Substitutions in a minibinder against a TlpA family protein disulfide reductase

The target was a TlpA family protein disulfide reductase from Chitinophagaceae.

Target sequence: MRFILSVLFLLGSFISLGQKPSFSKPSINLDIDSLFEARKKEAIGKPFPVFKATNETEKINNEILKGKVVLINFWFEGCPPCMAEMDALNELYQRLKNNKDFEFISFTMDQADAIKRVRQKFKLQFKVFHLKDEECNRLNQAFGYPTSIVLDRSGKITYLVSGGATDKDKAREFILTKLLSEITKVL

Starting binder: MRILLLKFYYDGKLVYIVAKEDKDGFWSYFFFKDEEEARALFLFFIKSNGLTPDDEEVYYIEEYYRDR

Backbone model:
Amino acid sequence: MRFILSVLFLLGSFISLGQKPSFSKPSINLDIDSLFEARKKEAIGKPFPVFKATNETEKINNEILKGKVVLINFWFEGCPPCMAEMDALNELYQRLKNNKDFEFISFTMDQADAIKRVRQKFKLQFKVFHLKDEECNRLNQAFGYPTSIVLDRSGKITYLVSGGATDKDKAREFILTKLLSEITKVL
Amino acid sequence: MRILLLKFYYDGKLVYIVAKEDKDGFWSYFFFKDEEEARALFLFFIKSNGLTPDDEEVYYIEEYYRDR
């Protein structure tokens, strides 16, 4: 229920307190794209939520990330736009991996077998951590998948993009131009 | 703009995805274990875009997966 309440709470939704909107069909002049843009704007400048995560080789949390510009990506194997981004995300990582002030981590609710399949398929070089679905949804700000978030050295969000192209060439263009630019702005 | 509700069988359980395409052609995928939560978001996206469940921009997709 948290994901739905979070989205609907931001809109002043009728779902809280037992009201059912299905009983009427009011004319609603909402633009969901504008709502998502407003929510992204509200997130900018805020600290990334407190977290900790562990994979087979390391532990990571907000304190460990301090002092670094961080790219955080949320994905799962059954997400077509997530998969369309992987080659480009890997290339982005290869371009930045030797900068000691840069970190790239990714979160997925997928289990070890799916993580292994995706890592092998795309030869991923960036870090992957499993988190429970609820925790992924909390950290991705209820923006769904894919979501990419850029943190500055103090752990504040400087850029957030929700969604992605299913076309690999469009995904690559966005990742290696817009996303890369937003990272290098704060490096 | 397209809005999808995907219902599929994964590892012995039904799971649900709500997906939407934004004005730039970007797709966001929202994963749910609970059908009522998925349907609530799905209807919210439909209504907030001035659509009804019968509009051609709204897709209902049922797929089955065997255990992988």

All structures and effects on binding described here came from computation, and none was measured experimentally.

Step 1. Changing the binder's phenylalanine 26 and phenylalanine 30 to leucine made predicted binding far weaker. Both sat on its third strand, Phe26 covering target Gly163, Gly164, Ala165 and Phe174, and Phe30 meeting target Phe3, Phe36, Phe143 and Gly144. The variant could not be placed reliably. Leucine may have been too small to replace one or both flat rings.

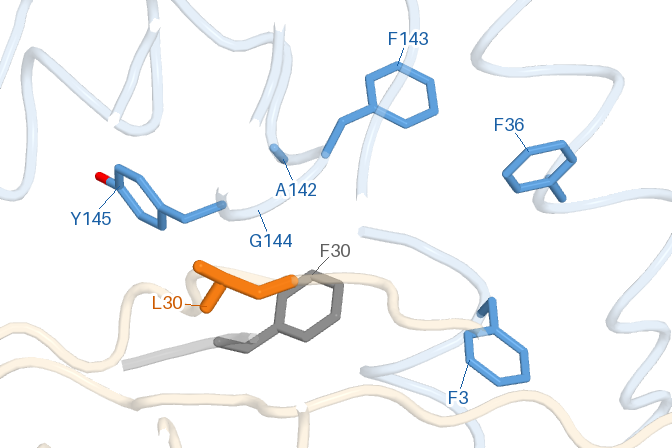
Phenylalanine 30 to leucine near target Phe3, Phe36 and Phe143, with the old side chain gray, the new one orange and target residues blue. Dashes in these pictures mark polar contacts in a single prediction; the text counts only contacts that most of the models share.

Step 2. With phenylalanine 31 changed to leucine and phenylalanine 32 to tyrosine, the modelled interface deteriorated. Position 31, on the third strand, exchanged target Met109 for Phe76. Phe32 had touched target Phe3 and Ile4, whereas Tyr32 found no lasting partner, perhaps because its hydroxyl suited that greasy patch poorly. The starting design remained the running best.

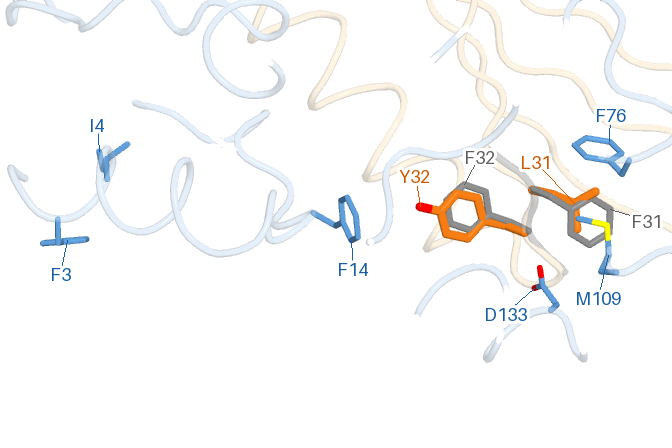
Phenylalanine 31 to leucine and phenylalanine 32 to tyrosine, with target Phe3, Ile4, Phe76 and Met109.

Step 3. Tyrosine 29 to glutamate and serine 48 to arginine were together computed to be highly unfavorable. Tyr29 had nestled among target Phe76, Cys79, Pro80 and Pro81, its backbone hydrogen-bonded to target Tyr145, while Ser48 on the binder's helix had touched target Leu30. No dependable binding mode emerged, plausibly because both substitutions brought charge to nonpolar surfaces.

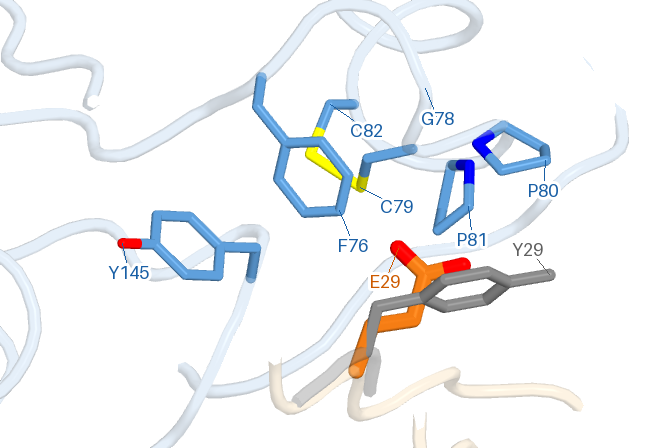
Tyrosine 29 to glutamate, overlaid on the earlier pose, with target Phe76, Pro80, Pro81 and Tyr145.

Step 4. Phenylalanine 26 to leucine, paired with leucine 41 to glycine, was predicted to diminish binding. Leu26 kept target Gly164 and Ala165 but missed Gly163 and Phe174. Gly41, lacking a side chain, gave up the helix's contacts with target Phe3 and Val7, and may also have loosened the helix. The binder shifted, and its Glu37 left target Met1 and Ile4.

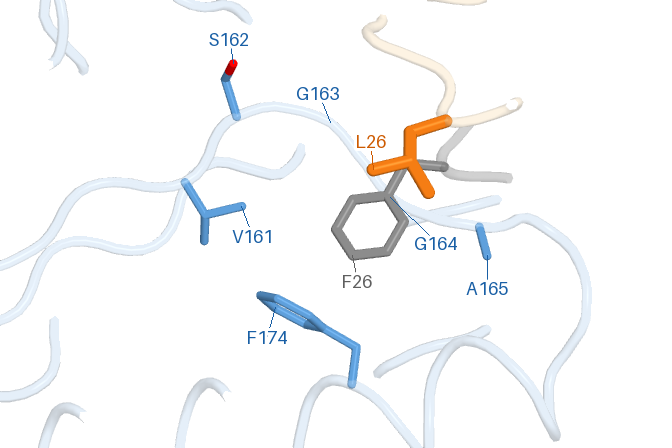
Phenylalanine 26 to leucine, with target Gly163, Gly164, Ala165 and Phe174.

Step 5. Predicted binding was weaker with lysine 23 changed to tyrosine and serine 28 to phenylalanine. The loop lost its backbone hydrogen bond from position 23 to target Asp33. Phe28 pressed against target Ser162 and Gly163, which serine had only grazed, but the binder moved and its Lys20 lost target Ile32 and Phe36. The ring may have been too bulky for this strand position.

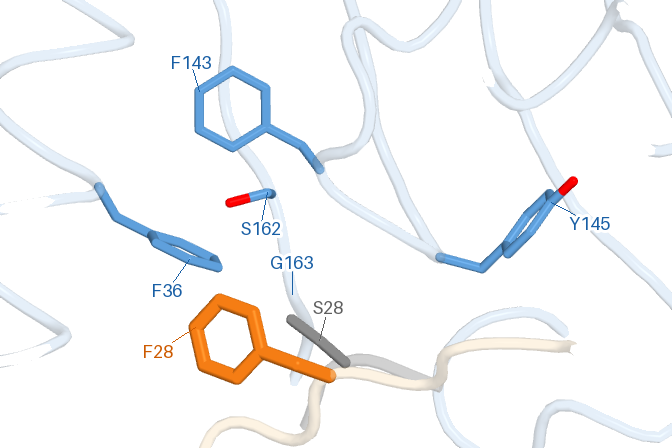
Serine 28 to phenylalanine, with target Phe143, Tyr145, Ser162 and Gly163.

Step 6. The modelled interface deteriorated sharply on changing glutamate 37 to glutamine and arginine 68 to tryptophan. Glu37, on the helix, had hydrogen-bonded to the backbone of target Met1 and touched Ile4, while the terminal Arg68 had no regular partner. The variant's position was uncertain. Losing the charge at 37 may have weakened that bond, but the contacts hardly explained so large an effect.

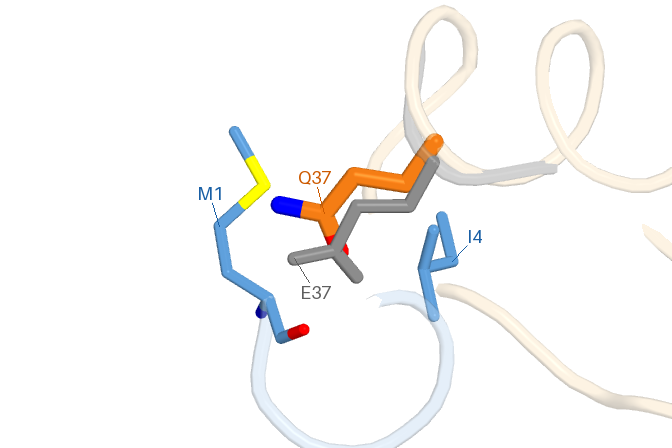
Glutamate 37 to glutamine, superposed on the earlier pose, with target Met1 and Ile4.

Step 7. Phenylalanine 26 to threonine with tyrosine 29 to tryptophan gave much weaker predicted binding. The binder adopted a different arrangement, with Thr26 against target Lys170. Trp29 lay by target Leu8, Leu11 and Thr166, its backbone bonded to Gly164 instead of Tyr145. Keeping an aromatic ring at 29 was thus insufficient to preserve the pose, at least with a small residue at 26.

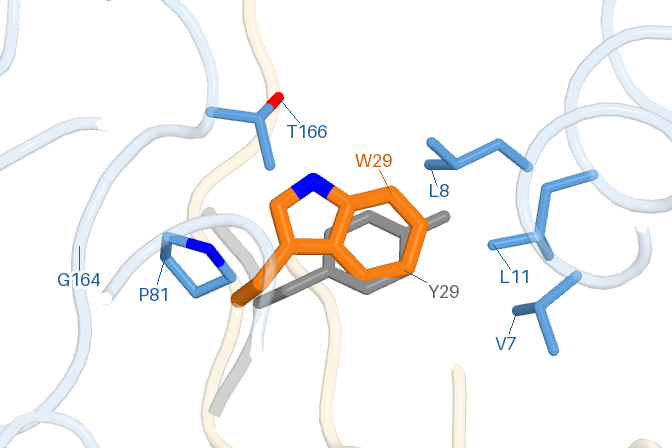
Tyrosine 29 to tryptophan, with the old binder laid onto the new pose, near target Leu8, Leu11, Gly164 and Thr166.

Step 8. Tryptophan 27 to leucine and phenylalanine 44 to tyrosine were jointly computed to be unfavorable. Leu27 preserved the strand's backbone bond to target Gly164 but traded Thr166 for Pro81. On the helix, Tyr44 kept target Ile32 and reached Leu35 but lost Val7 and Leu11, a greasy surface that possibly disfavored its hydroxyl. The binder also shifted, separating its Glu37 from target Met1.

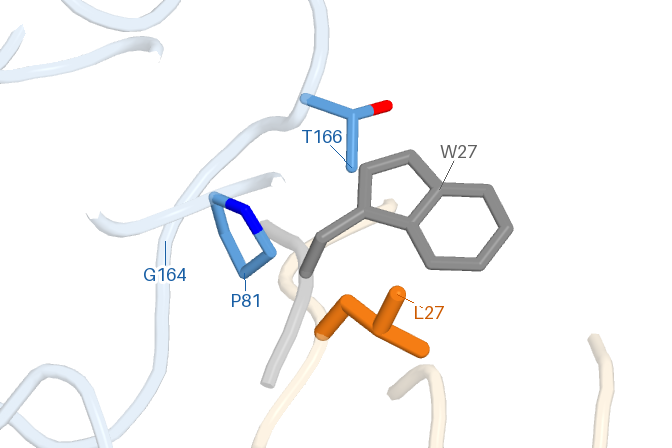
Tryptophan 27 to leucine, with target Pro81, Gly164 and Thr166.

Step 9. Aspartate 22 to arginine plus tyrosine 29 to arginine was predicted to diminish binding greatly. Asp22, on the second strand, had only brushed target Asp33, so the likelier cost was losing the Tyr29 ring beside target Phe76, Pro80 and Pro81. No trustworthy placement was found, and the starting design was still the running best.

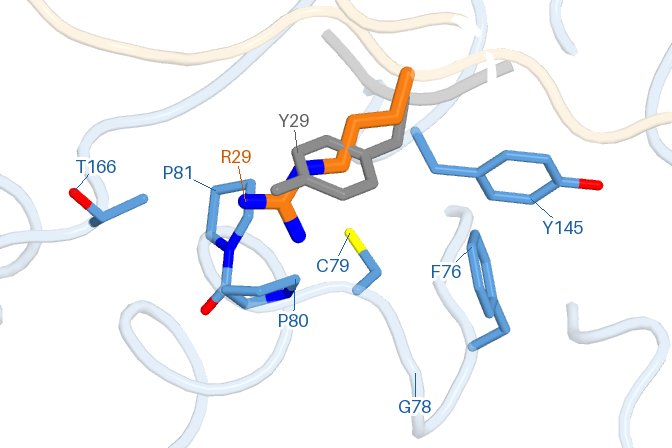
Tyrosine 29 to arginine, set onto the earlier pose, with target Phe76, Pro80, Pro81 and Tyr145.

Step 10. With serine 28 changed to threonine and serine 48 to leucine, the modelled interface improved. Thr28 fitted against target Gly144 and Gly163 and hydrogen-bonded to Ser162, apparently adding modest bulk while keeping a useful hydroxyl. Leu48 extended serine's contact with target Leu30 to Asp31, Ile32 and Leu35, a largely nonpolar patch. Binder Asn49 gained a bond to the backbone of target Ile32, although binder Phe44 lost some contacts. Either substitution could have supplied the gain, and both entered the running best.

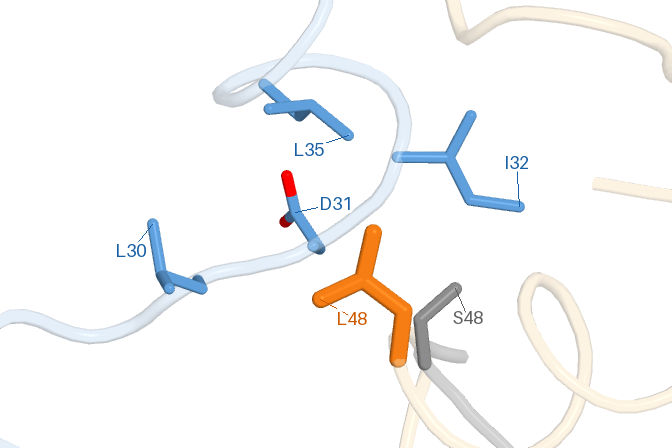
Serine 48 to leucine, with target Leu30, Asp31, Ile32 and Leu35.

Step 11. Phenylalanine 26 to tyrosine and tyrosine 65 to histidine left predicted binding far weaker, and the pair was dropped. Tyr65, near the binder's end, had no persistent target contact, so suspicion fell on position 26, where even an added hydroxyl may have disturbed the fit against target Gly163 to Ala165 and Phe174. The variant's placement was too uncertain to confirm this.

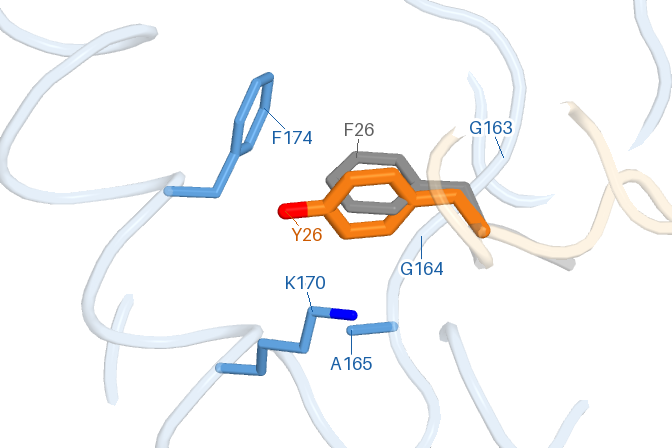
Phenylalanine 26 to tyrosine, overlaid on the earlier pose, with target Gly163, Gly164, Ala165 and Phe174.

Step 12. Lysine 47 to aspartate and leucine 51 to tyrosine were predicted to boost binding, and both joined the running best. Neither the helix position 47 nor the loop position 51 touched the target consistently, before or after, so the contacts did not explain the gain.

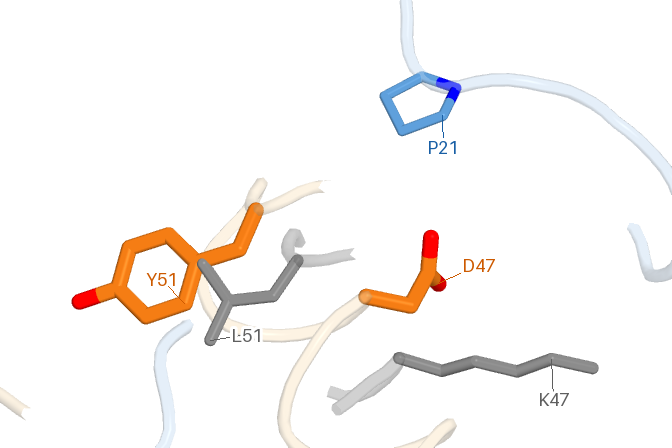
Lysine 47 to aspartate and leucine 51 to tyrosine, with target Pro21.

Step 13. Predicted binding was stronger after changing aspartate 11 to tyrosine and aspartate 67 to proline. Asp11, in a loop, had merely skimmed target Gln111, whereas the longer Tyr11 hydrogen-bonded to target Glu77 and Arg117 and rested on Ala114. Pro67 met target Arg117, where aspartate had lacked a partner. Binder Phe8 also reached target Gly78, and binder Tyr65 bonded to target Glu77. The pair seemed to broaden the interface and was carried into the running best.

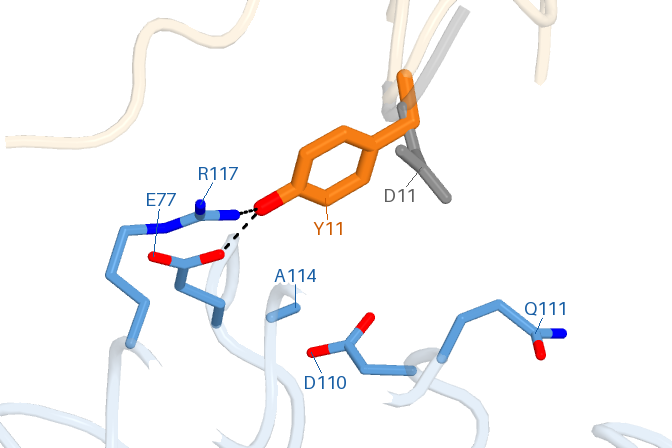
Aspartate 11 to tyrosine, with target Glu77, Gln111, Ala114 and Arg117.

Step 14. Replacing both lysine 23 and phenylalanine 26 with methionine was computed to be strongly unfavorable. Lys23 had lain against target Asp33, bonding through its backbone, and Phe26 had spanned target Gly163 to Ala165, Lys170 and Phe174. The variant found no convincing position. Flexible methionine perhaps mimicked the rigid ring poorly, and it also removed a positive charge near target Asp33.

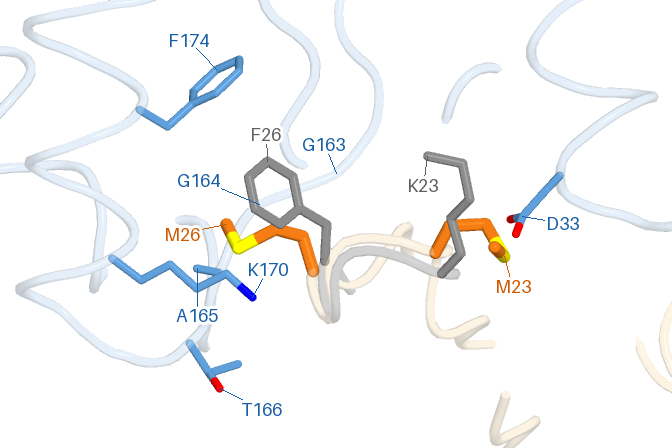
Phenylalanine 26 and lysine 23 to methionine, superposed on the earlier pose, with target Asp33, Gly164, Lys170 and Phe174.

Step 15. Aspartate 22 to alanine with tyrosine 29 to asparagine made the modelled interface deteriorate severely. Alanine removed a negative charge close to target Asp33, which might have helped, but small, polar asparagine was unlikely to cover target Phe76, Pro80 and Pro81 as the ring had. The complex could not be modelled with confidence.

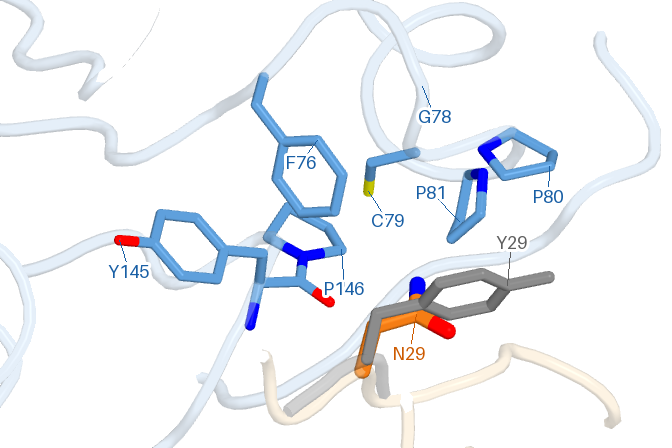
Tyrosine 29 to asparagine, set onto the earlier pose, with target Phe76, Pro80, Pro81 and Tyr145.

Step 16. Lysine 23 to glutamate and phenylalanine 30 to leucine were predicted to diminish binding substantially. Glu23 retained the backbone bond to target Asp33 but set like charges side by side, although binder Lys20 gained a salt bridge to that aspartate. Leu30 lost target Phe36 and only grazed Ala142, Phe143 and Gly144, and binder Thr28 lost its packing against target Gly144 and Gly163. Repulsion and an underfilled site could both have contributed.

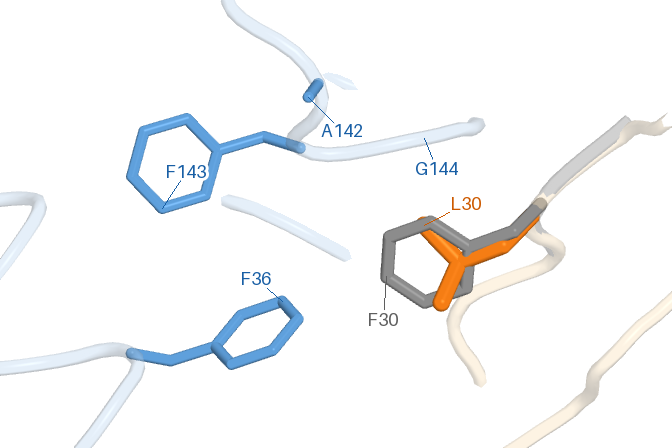
Phenylalanine 30 to leucine, with target Phe36, Ala142, Phe143 and Gly144.

The overall best was the design from step 13, carrying Tyr11, Thr28, Asp47, Leu48, Tyr51 and Pro67. Its interface was modelled confidently, and its predicted binding was far stronger than that of the start.

Final binder: MRILLLKFYYYGKLVYIVAKEDKDGFWTYFFFKDEEEARALFLFFIDLNGYTPDDEEVYYIEEYYRPR

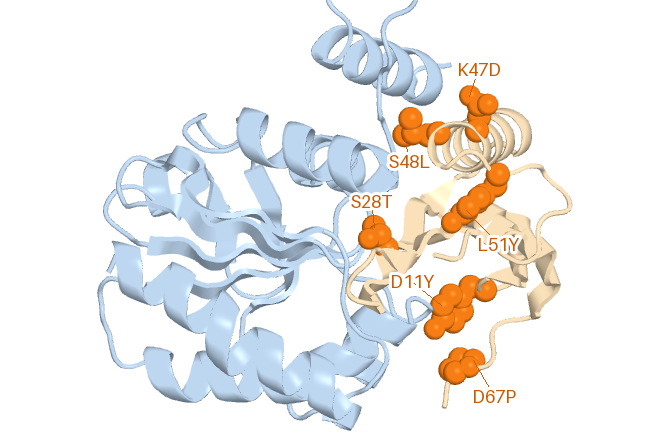
The final complex, with the target pale blue, the binder pale orange and side chains differing from the start as orange spheres.

Because substitutions always came in pairs, individual preferences remained inferences. The predictions favored a third strand whose backbone bonded to target Gly164 and Tyr145 through binder positions 27 and 29. Along it, they favored phenylalanine at 26 over target Gly163 to Ala165, tyrosine at 29 beside target Phe76 and the prolines, and phenylalanine at 30 against target Phe36 and Phe143. Every variant altering one of these rings had weaker predicted binding. Position 28 seemed to suit a small hydroxyl-bearing side chain such as threonine.

On the helix, the predictions favored nonpolar residues at 41, 44 and 48, facing target Phe3, Val7, Leu11 and the Leu30 to Leu35 patch, with glutamate retained at 37. At the edges they favored lysine at 23, and tyrosine at 11 with proline at 67 near target Arg117. They argued against shrinking the strand's aromatic residues, adding bulk as large as phenylalanine at 28, placing polar or charged groups on greasy surfaces, and bringing more negative charge toward target Asp33.